# Nanobody mutations against a single-stranded DNA-binding protein

The target is single-stranded DNA-binding protein from the Terrabacteria group.

Target sequence: MLNQFVIVGRLVRDPELHETDNGKKVTNITVAVPRSYKNANGEYETDFIRCTLWAGVAQNTTEYCKKGDLLGVKGRVQTRNVEKDDKPTSVIEMVAEKITFLSNKKAEAD

Starting nanobody, numbered sequentially along the chain: DVQLQESGGGLVQAGGSLRLSCAASGSIDDFAITGWWRQAPGKEREFVARIRFDDSIDLADSVKGRFTISIDSAENTLALQMNRLKPEDTAVYYCFAQSEERYWGQGTQVTVSS

Here is the predicted structure of the unmutated complex.
């Protein structure tokens, strides 16, 4: 029904394209998203948000995006069951559906 | 899993210098943050220095002008150059790396004698 996330941030590392056993293309990215408010110590914290990219989104992002690029990421939040120490664990997965390139790390010249 | 290993600690006279190194099992350039924390006996672990993936550097006020942090990408190491050491700098120094997960080294002892 209603399930969407939207974040803007900088790519922490170069993406690497992988294939699953079923031949599907996948990559994971980490997006650095600064908080707009200060913590108790007067400092702005940064969230490092992992997103999973599939198929054409994975391929295009890996081909055209590099560490430090400013990206807009739209996608869906979902759960996935994984095994951790012989126990099934439910984790939250951020699945990116659209990547918008906004600028590279050197676009802000003064 | 990422493993971090510090080296370069030891005993030094006040006013002396030491250089700490931290080797990473993965590429050190892949972390959002790399840095150094320290812990003196009976005290909580405290921030010393860090480098972010955008190359910005933070230093604790107590070490500004004396300590320099750097990454050697060719050697895949994080370094902390410590000059004009004081007895107050005596601590176990920990290498730190972070993206989604946080990783700590086992620590290296630095002892500054008066």
């Amino acid at each position: 029904m209603l399930n969407q996330f939207v974040i803007v941030g900088r790519l922490v590392r170069d993406p690497e394209l992988h294939e699953t056993d079923n031949g599907k293309k996948v990559t994971n990215i980490t997006v650095a998203v600064p908080r707009s408010y200060k913590n108790a110590n007067g400092e702005y914290e940064t969230d490092f948000i992992r997103c999973t990219l599939w198929a054409g989104v994975a391929q295009n992002t890996t081909e055209y995006c590099k560490k430090g690029d400013l990206l807009g990421v739209k996608g869906r939040v979902q759960t996935r069951n994984v095994e951790k120490d012989d126990k099934p664990t439910s984790v939250i997965e951020m699945v990116a559906e659209k990547i918008t390139f906004l600028s590279n790390k050197k676009a802000e010249a003064d | 899993d990422v493993q971090l290993q510090e080296s370069g600690g030891g005993l030094v006279q006040a006013g002396g210098s030491l250089r700490l190194s931290c080797a990473a099992s993965g590429s050190i350039d892949d972390f959002a943050i790399t840095g150094w924390w320290r812990q003196a006996p009976g005290k909580e672990r405290e921030f010393v220095a860090r480098i972010r993936f955008d190359d910005s550097i933070d230093l604790a006020d107590s070490v500004k002008g004396r300590f320099t942090i750097s990454i050697d990408s060719a050697e895949n190491t994080l370094a902390l150059q410590m000059n004009r050491l004081k007895p107050e700098d005596t601590a176990v120094y920990y290498c730190f790396a972070q993206s989604e997960e946080r990783y700590w080294g086992q620590g290296t002892q630095v002892t500054v004698s008066s």

All structures here are computed, and each mutation's effect is inferred from the predicted interface rather than measured.

## Step 1: A32V and D58E

A32V with D58E is predicted to bind far more weakly than the starting design, which remains the incumbent. In CDR1, Ala32 rests against the target's Val12 and Phe48, while Asp58 in CDR2 has no consistent partner. Both mutations add bulk without changing chemical character, yet the variant has no reliable pose, and the contacts do not say why.

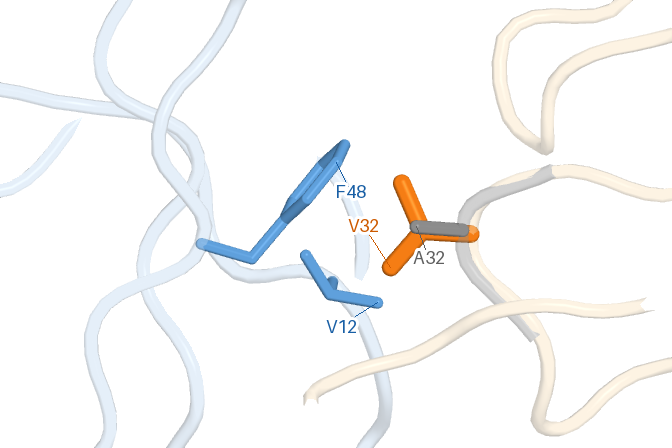
A32V laid onto the earlier pose near target Val12 and Phe48, with the old side chain gray, the new one orange and target residues blue. Here and below, any dashes link polar atoms that lie close in one sampled model; only those that persist from model to model count as bonds in the text.

## Step 2: S99Q and E100Q

Together, S99Q and E100Q are predicted to diminish binding. These CDR3 positions supply hydrogen bonds in the incumbent: Ser99 to target Arg13, and Glu100 to target Thr30. Glu100 also lies against the target's Arg50, so removing its charge may be costly, though the variant's placement is too uncertain to tell.

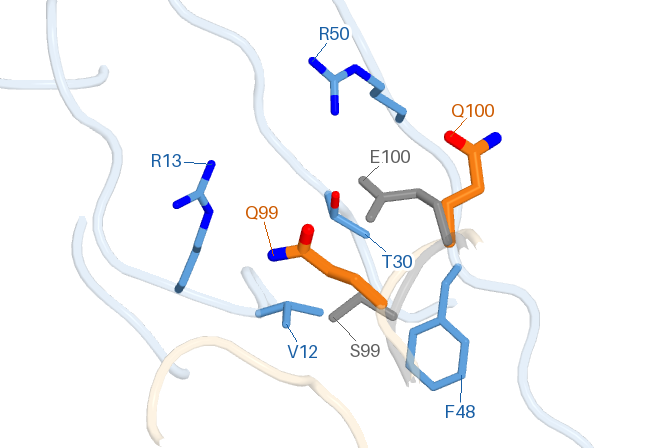
S99Q and E100Q with target Val12, Arg13, Thr30, Phe48 and Arg50.

## Step 3: A32L and E100Y

The A32L and E100Y pair is predicted to destabilize the complex, and no dependable pose emerges. Leucine could crowd the target's Val12 and Phe48, while tyrosine puts an uncharged ring where Glu100 meets target Thr30 and Arg50. Either could be responsible.

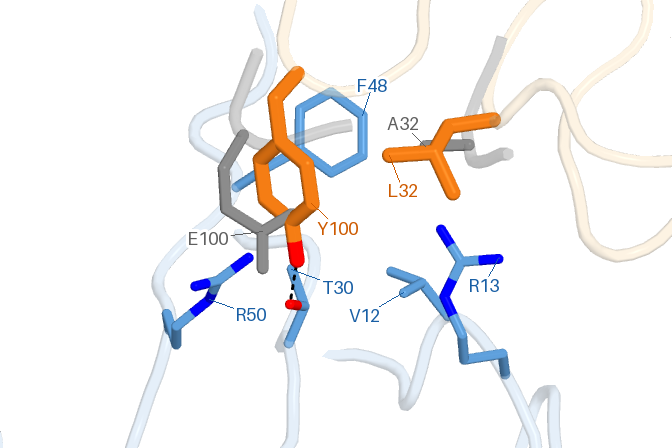
A32L and E100Y among target Val12, Arg13, Thr30, Phe48 and Arg50.

## Step 4: D29N and F53S

With D29N and F53S, the nanobody is predicted to bind much more weakly and has no well-defined position. Phe53 in CDR2 covers the target's Arg10, Leu11, Val12, Ala32 and Lys67, a surface serine is too small to span. Asp29 in CDR1 holds target Lys67 through a backbone hydrogen bond that asparagine could in principle keep, making the missing ring the likelier cause.

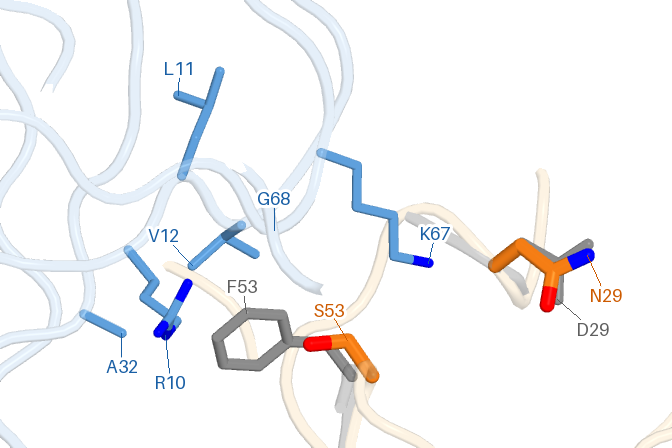
D29N and F53S laid onto the earlier pose, by target Arg10, Leu11, Val12, Ala32 and Lys67.

## Step 5: R50E and F53Y

Combining R50E and F53Y is predicted to diminish binding, leaving the pose unresolved. The binder's Arg50, in CDR2, only grazes target Glu43, but reversing its charge could introduce repulsion. Tyrosine keeps the ring at position 53 while adding a hydroxyl that may suit the largely nonpolar contact poorly.

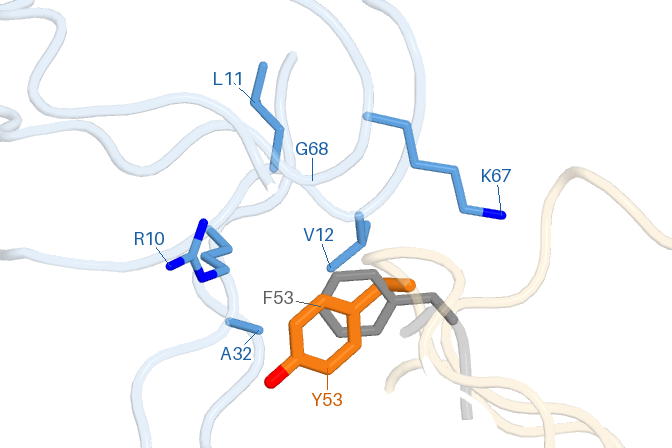
F53Y beside target Arg10, Leu11, Val12, Ala32, Lys67 and Gly68.

## Step 6: A32Y and F53H

A32Y plus F53H is predicted to bind more weakly. A large ring replaces the small side chain facing target Val12 and Phe48, and a smaller, more polar ring replaces Phe53. Crowding and poorer hydrophobic cover are both plausible, but there is no trustworthy pose to check.

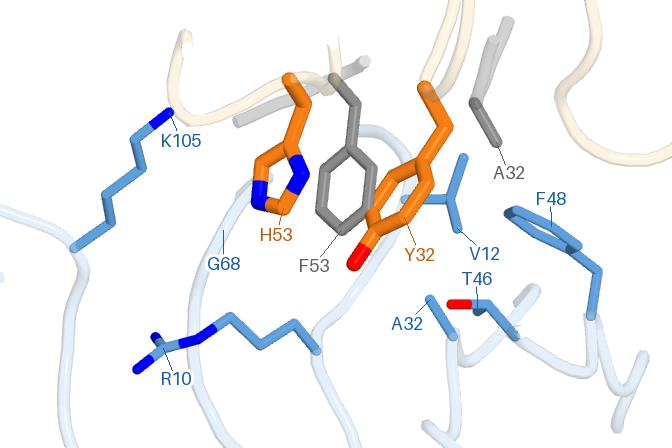
A32Y and F53H with target Arg10, Val12, Ala32, Thr46 and Phe48.

## Step 7: D30Y and S99E

D30Y and S99E are predicted to destabilize the complex severely. Both sites engage target Arg13 in the incumbent, Asp30 of CDR1 through packing and a backbone hydrogen bond, and Ser99 through another hydrogen bond. Glutamate might seem a natural partner for arginine, but the variant finds no clear binding mode.

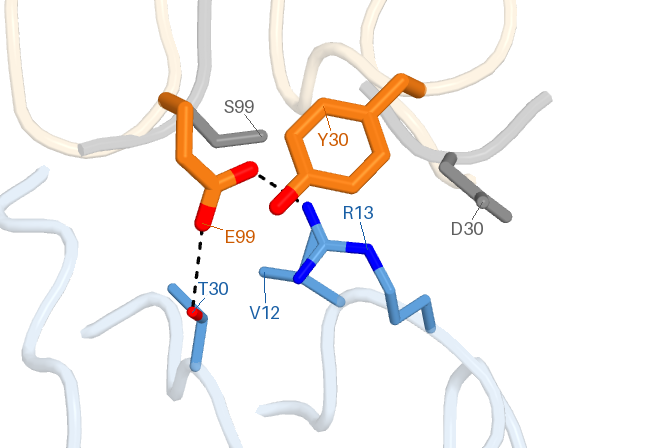
D30Y and S99E near target Val12, Arg13 and Thr30.

## Step 8: I33T and F53S

Pairing I33T with F53S is predicted to diminish binding sharply, so the starting design is still the incumbent. Ile33 in CDR1 leans on target Phe48, and Phe53 covers the patch around target Leu11. Both become smaller and more polar, which probably strips away hydrophobic contact. The resulting pose is uncertain.

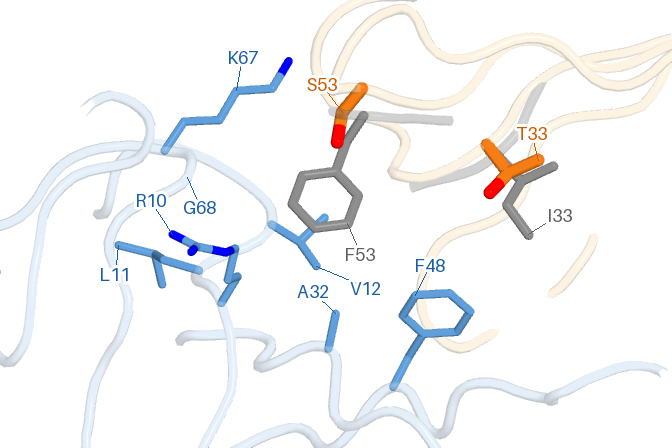
I33T and F53S laid onto the earlier pose, with target Arg10, Leu11, Val12, Ala32 and Phe48.

## Step 9: A32V and R52A

A32V with R52A is predicted to bind far more tightly and becomes the incumbent. Val32 keeps alanine's partners, target Val12 and Phe48, and CDR2 position 52 has no lasting contact before or after.

The pose shifts, however. Ile33 moves from target Phe48 to Thr46, and the framework joins in: Trp37 settles against target Glu43, and Arg45 forms a backbone hydrogen bond to target Asn41. Asp30 loses its backbone bond to target Arg13, and Phe53 leaves target Ala32. Given step 1, valine is not beneficial in every setting. Trimming Arg52 may permit the new arrangement, but neither mutation is tested alone.

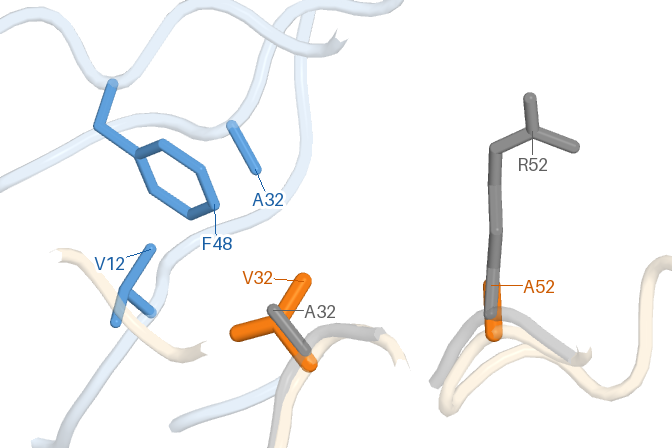
A32V and R52A, with the old binder laid onto the new pose, near target Val12, Ala32 and Phe48.

## Step 10: T34S and S99N

T34S and S99N are predicted to boost binding, and both pass into the incumbent. Position 34 in CDR1 stays clear of the target. Ser99 now only brushes target Val12 and Phe48, and asparagine extends that light touch to Arg13. Elsewhere, Trp37 gains a hydrogen bond to target Glu43, so the benefit may come indirectly from better seating.

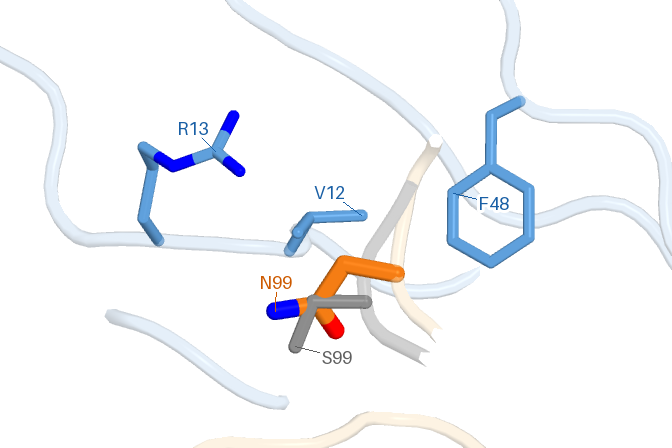
S99N beside target Val12, Arg13 and Phe48.

## Step 11: D29W and R50P

Introducing D29W and R50P is predicted to destabilize the complex greatly, and the pose becomes unreliable. The binder's Arg50 by now forms a salt bridge with target Glu43, lies against Tyr44 and hydrogen-bonds to its backbone. Proline can supply neither the charge nor the donor, and may distort the binder's backbone. Bulky tryptophan could also disturb the bond from position 29 to target Lys67.

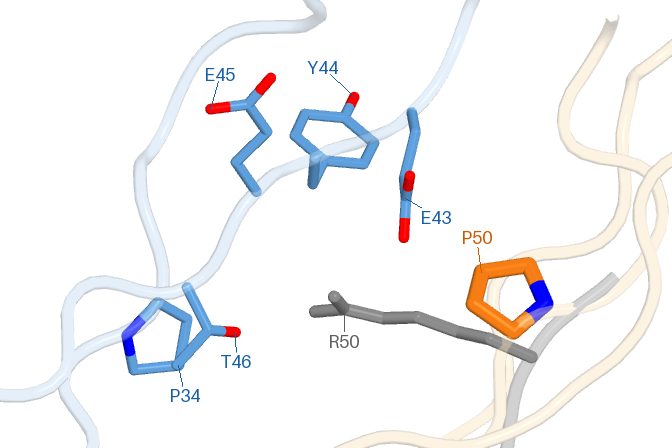
R50P laid onto the earlier pose, near target Pro34, Glu43, Tyr44, Glu45 and Thr46.

## Step 12: V32A and N99D

The V32A and N99D variant is predicted to bind much more weakly. Alanine still touches target Val12 and Phe48, and Asp99 even gains a salt bridge with target Arg13. However, Trp37 loses its hydrogen bond to target Glu43, Asp58 leaves target Tyr44, and Glu100 leaves target Phe48. The new ion pair apparently cannot offset looser contact elsewhere.

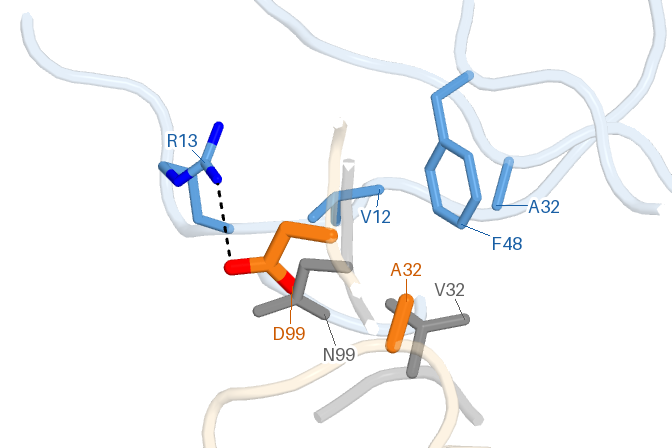
V32A and N99D with target Val12, Arg13, Ala32 and Phe48.

## Step 13: D58L and N99E

D58L alongside N99E is predicted to diminish binding heavily, with no convincing pose. Leucine replaces an acid lying against target Tyr44, and glutamate replaces an amide skimming target Val12, Arg13 and Phe48. An acid at position 99 also accompanies the losses in steps 7 and 12, suggesting a poor fit there, although another mutation is always present.

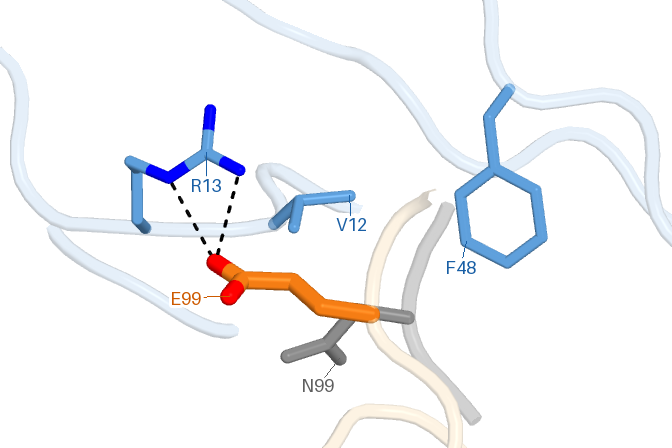
N99E near target Val12, Arg13 and Phe48.

## Step 14: E100K and R102H

With E100K and R102H, the complex is predicted to be strongly destabilized and its geometry is unclear. In the incumbent's CDR3, Glu100 forms a salt bridge with target Arg13 and rests on Phe48, while Arg102 pairs with target Glu43. Lysine would likely repel Arg13, and the shorter, mostly neutral histidine is a poor substitute opposite Glu43.

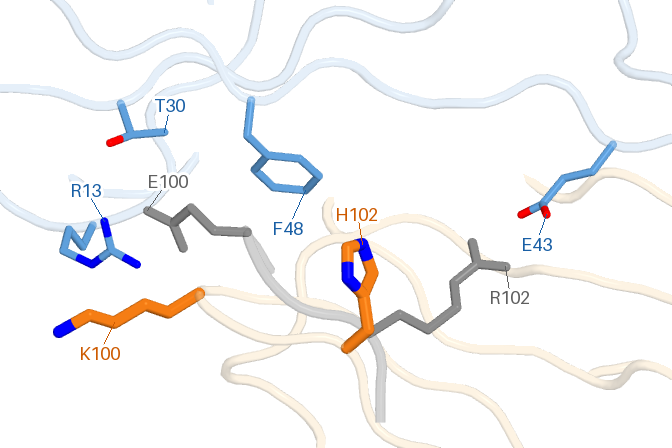
E100K and R102H laid onto the earlier pose, with target Arg13, Thr30, Glu43 and Phe48.

## Step 15: D30E and E100Q

D30E and E100Q are predicted to make the nanobody bind far more weakly. Asp30 has a salt bridge with target Lys67, which the longer glutamate reduces to a glancing contact. Gln100 stays on target Phe48 but loses the salt bridge to Arg13, and Trp37's hydrogen bond to target Glu43 also goes. Both reach and charge seem to matter, even in conservative swaps.

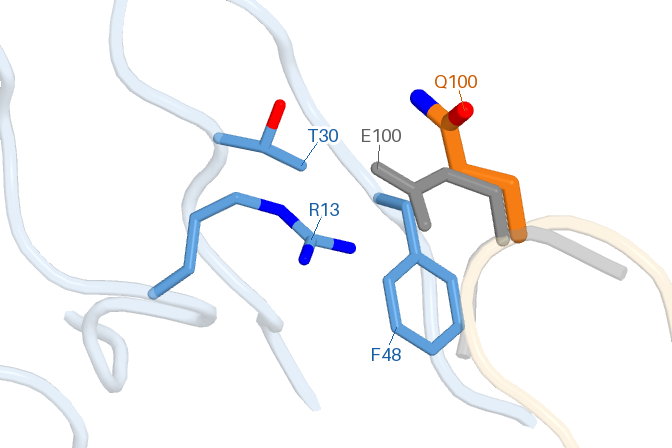
E100Q beside target Arg13, Thr30 and Phe48.

## Step 16: D54K and D58E

D54K with D58E is predicted to stabilize the complex, giving a new incumbent. Asp54 in CDR2 lies against target Arg10 and forms a salt bridge with it. Lys54 has no stable contact, but neighboring Asp55 takes over the bridge. Glu58 keeps the contact with target Tyr44, while Phe53 regains target Ala32 and releases Lys67.

These exchanges do not clearly explain the gain. Both mutations of step 1 are now in the incumbent, which suggests that their effects depend on the surrounding sequence.

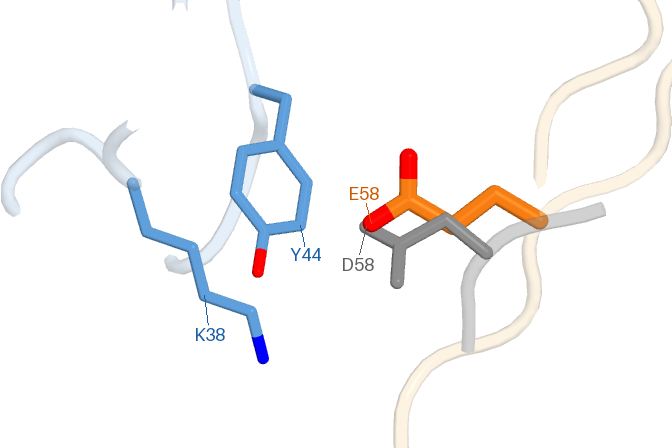
D58E near target Lys38 and Tyr44.

## Step 17: D55M and S56D

D55M and S56D are predicted to leave binding about the same, so the incumbent stays. In CDR2, Met55 gives up the salt bridge to target Arg10 and rests on target Glu108. Asp56 takes up the bridge, where serine made only faint contact. The handover probably explains the even result.

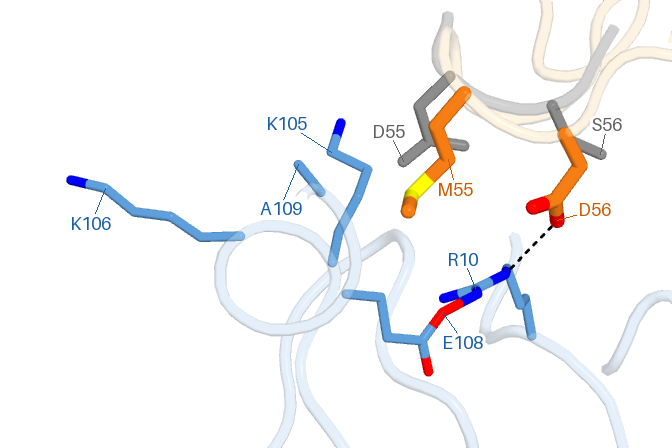
D55M and S56D with target Arg10, Lys105, Lys106, Glu108 and Ala109.

## The final design

The best design comes from step 16 and carries A32V, T34S, R52A, D54K, D58E and S99N. It is predicted to bind far more tightly than the start, with a confidently modelled interface.

Final sequence: DVQLQESGGGLVQAGGSLRLSCAASGSIDDFVISGWWRQAPGKEREFVARIAFKDSIELADSVKGRFTISIDSAENTLALQMNRLKPEDTAVYYCFAQNEERYWGQGTQVTVSS

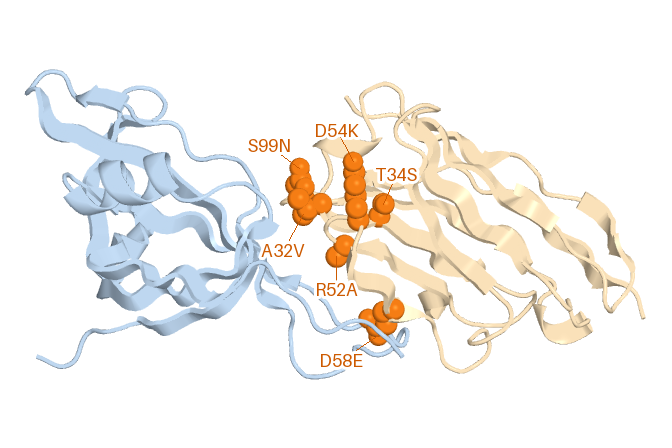
The final complex, with the target pale blue, the binder pale orange and side chains that differ from the start as orange spheres.

## What this target favors

Since every step changes two residues, preferences at single positions are inferences. The predictions favor a hydrophobic center, with the binder's Val32 on target Val12 and Phe48, Ile33 on Thr46 and Phe48, and Gln98 and Glu100 also against Phe48. Phe53 covers the target's strand residues Arg10, Leu11, Ala32 and Gly68.

Around this center, they favor complementary charges. Target Arg13 pairs with the binder's Glu100. Target Arg10 is consistently matched by a CDR2 aspartate in the later designs, at position 55 in the final one, though 54 or 56 can supply it. Asp29 holds target Lys67 through a backbone hydrogen bond.

The target's loop from Asn41 to Tyr44 draws in the framework. Binder Trp37 and Arg102 bond to Glu43, Arg45 and Phe47 make backbone hydrogen bonds with Asn41, and Glu58 lies on Tyr44. Alanine at binder position 52 accompanies the shift onto this loop.

The predictions disfavor smaller or more polar replacements for the binder's Phe53, leucine or tyrosine at 32, an acid at 99, and loss of the acid at 100. Variants that replace its Asp30 or Arg50 also fare poorly, although neither is among the final design's main contacts. Above all, they favor keeping the hydrophobic center and the loop engaged together over adding a salt bridge at their expense.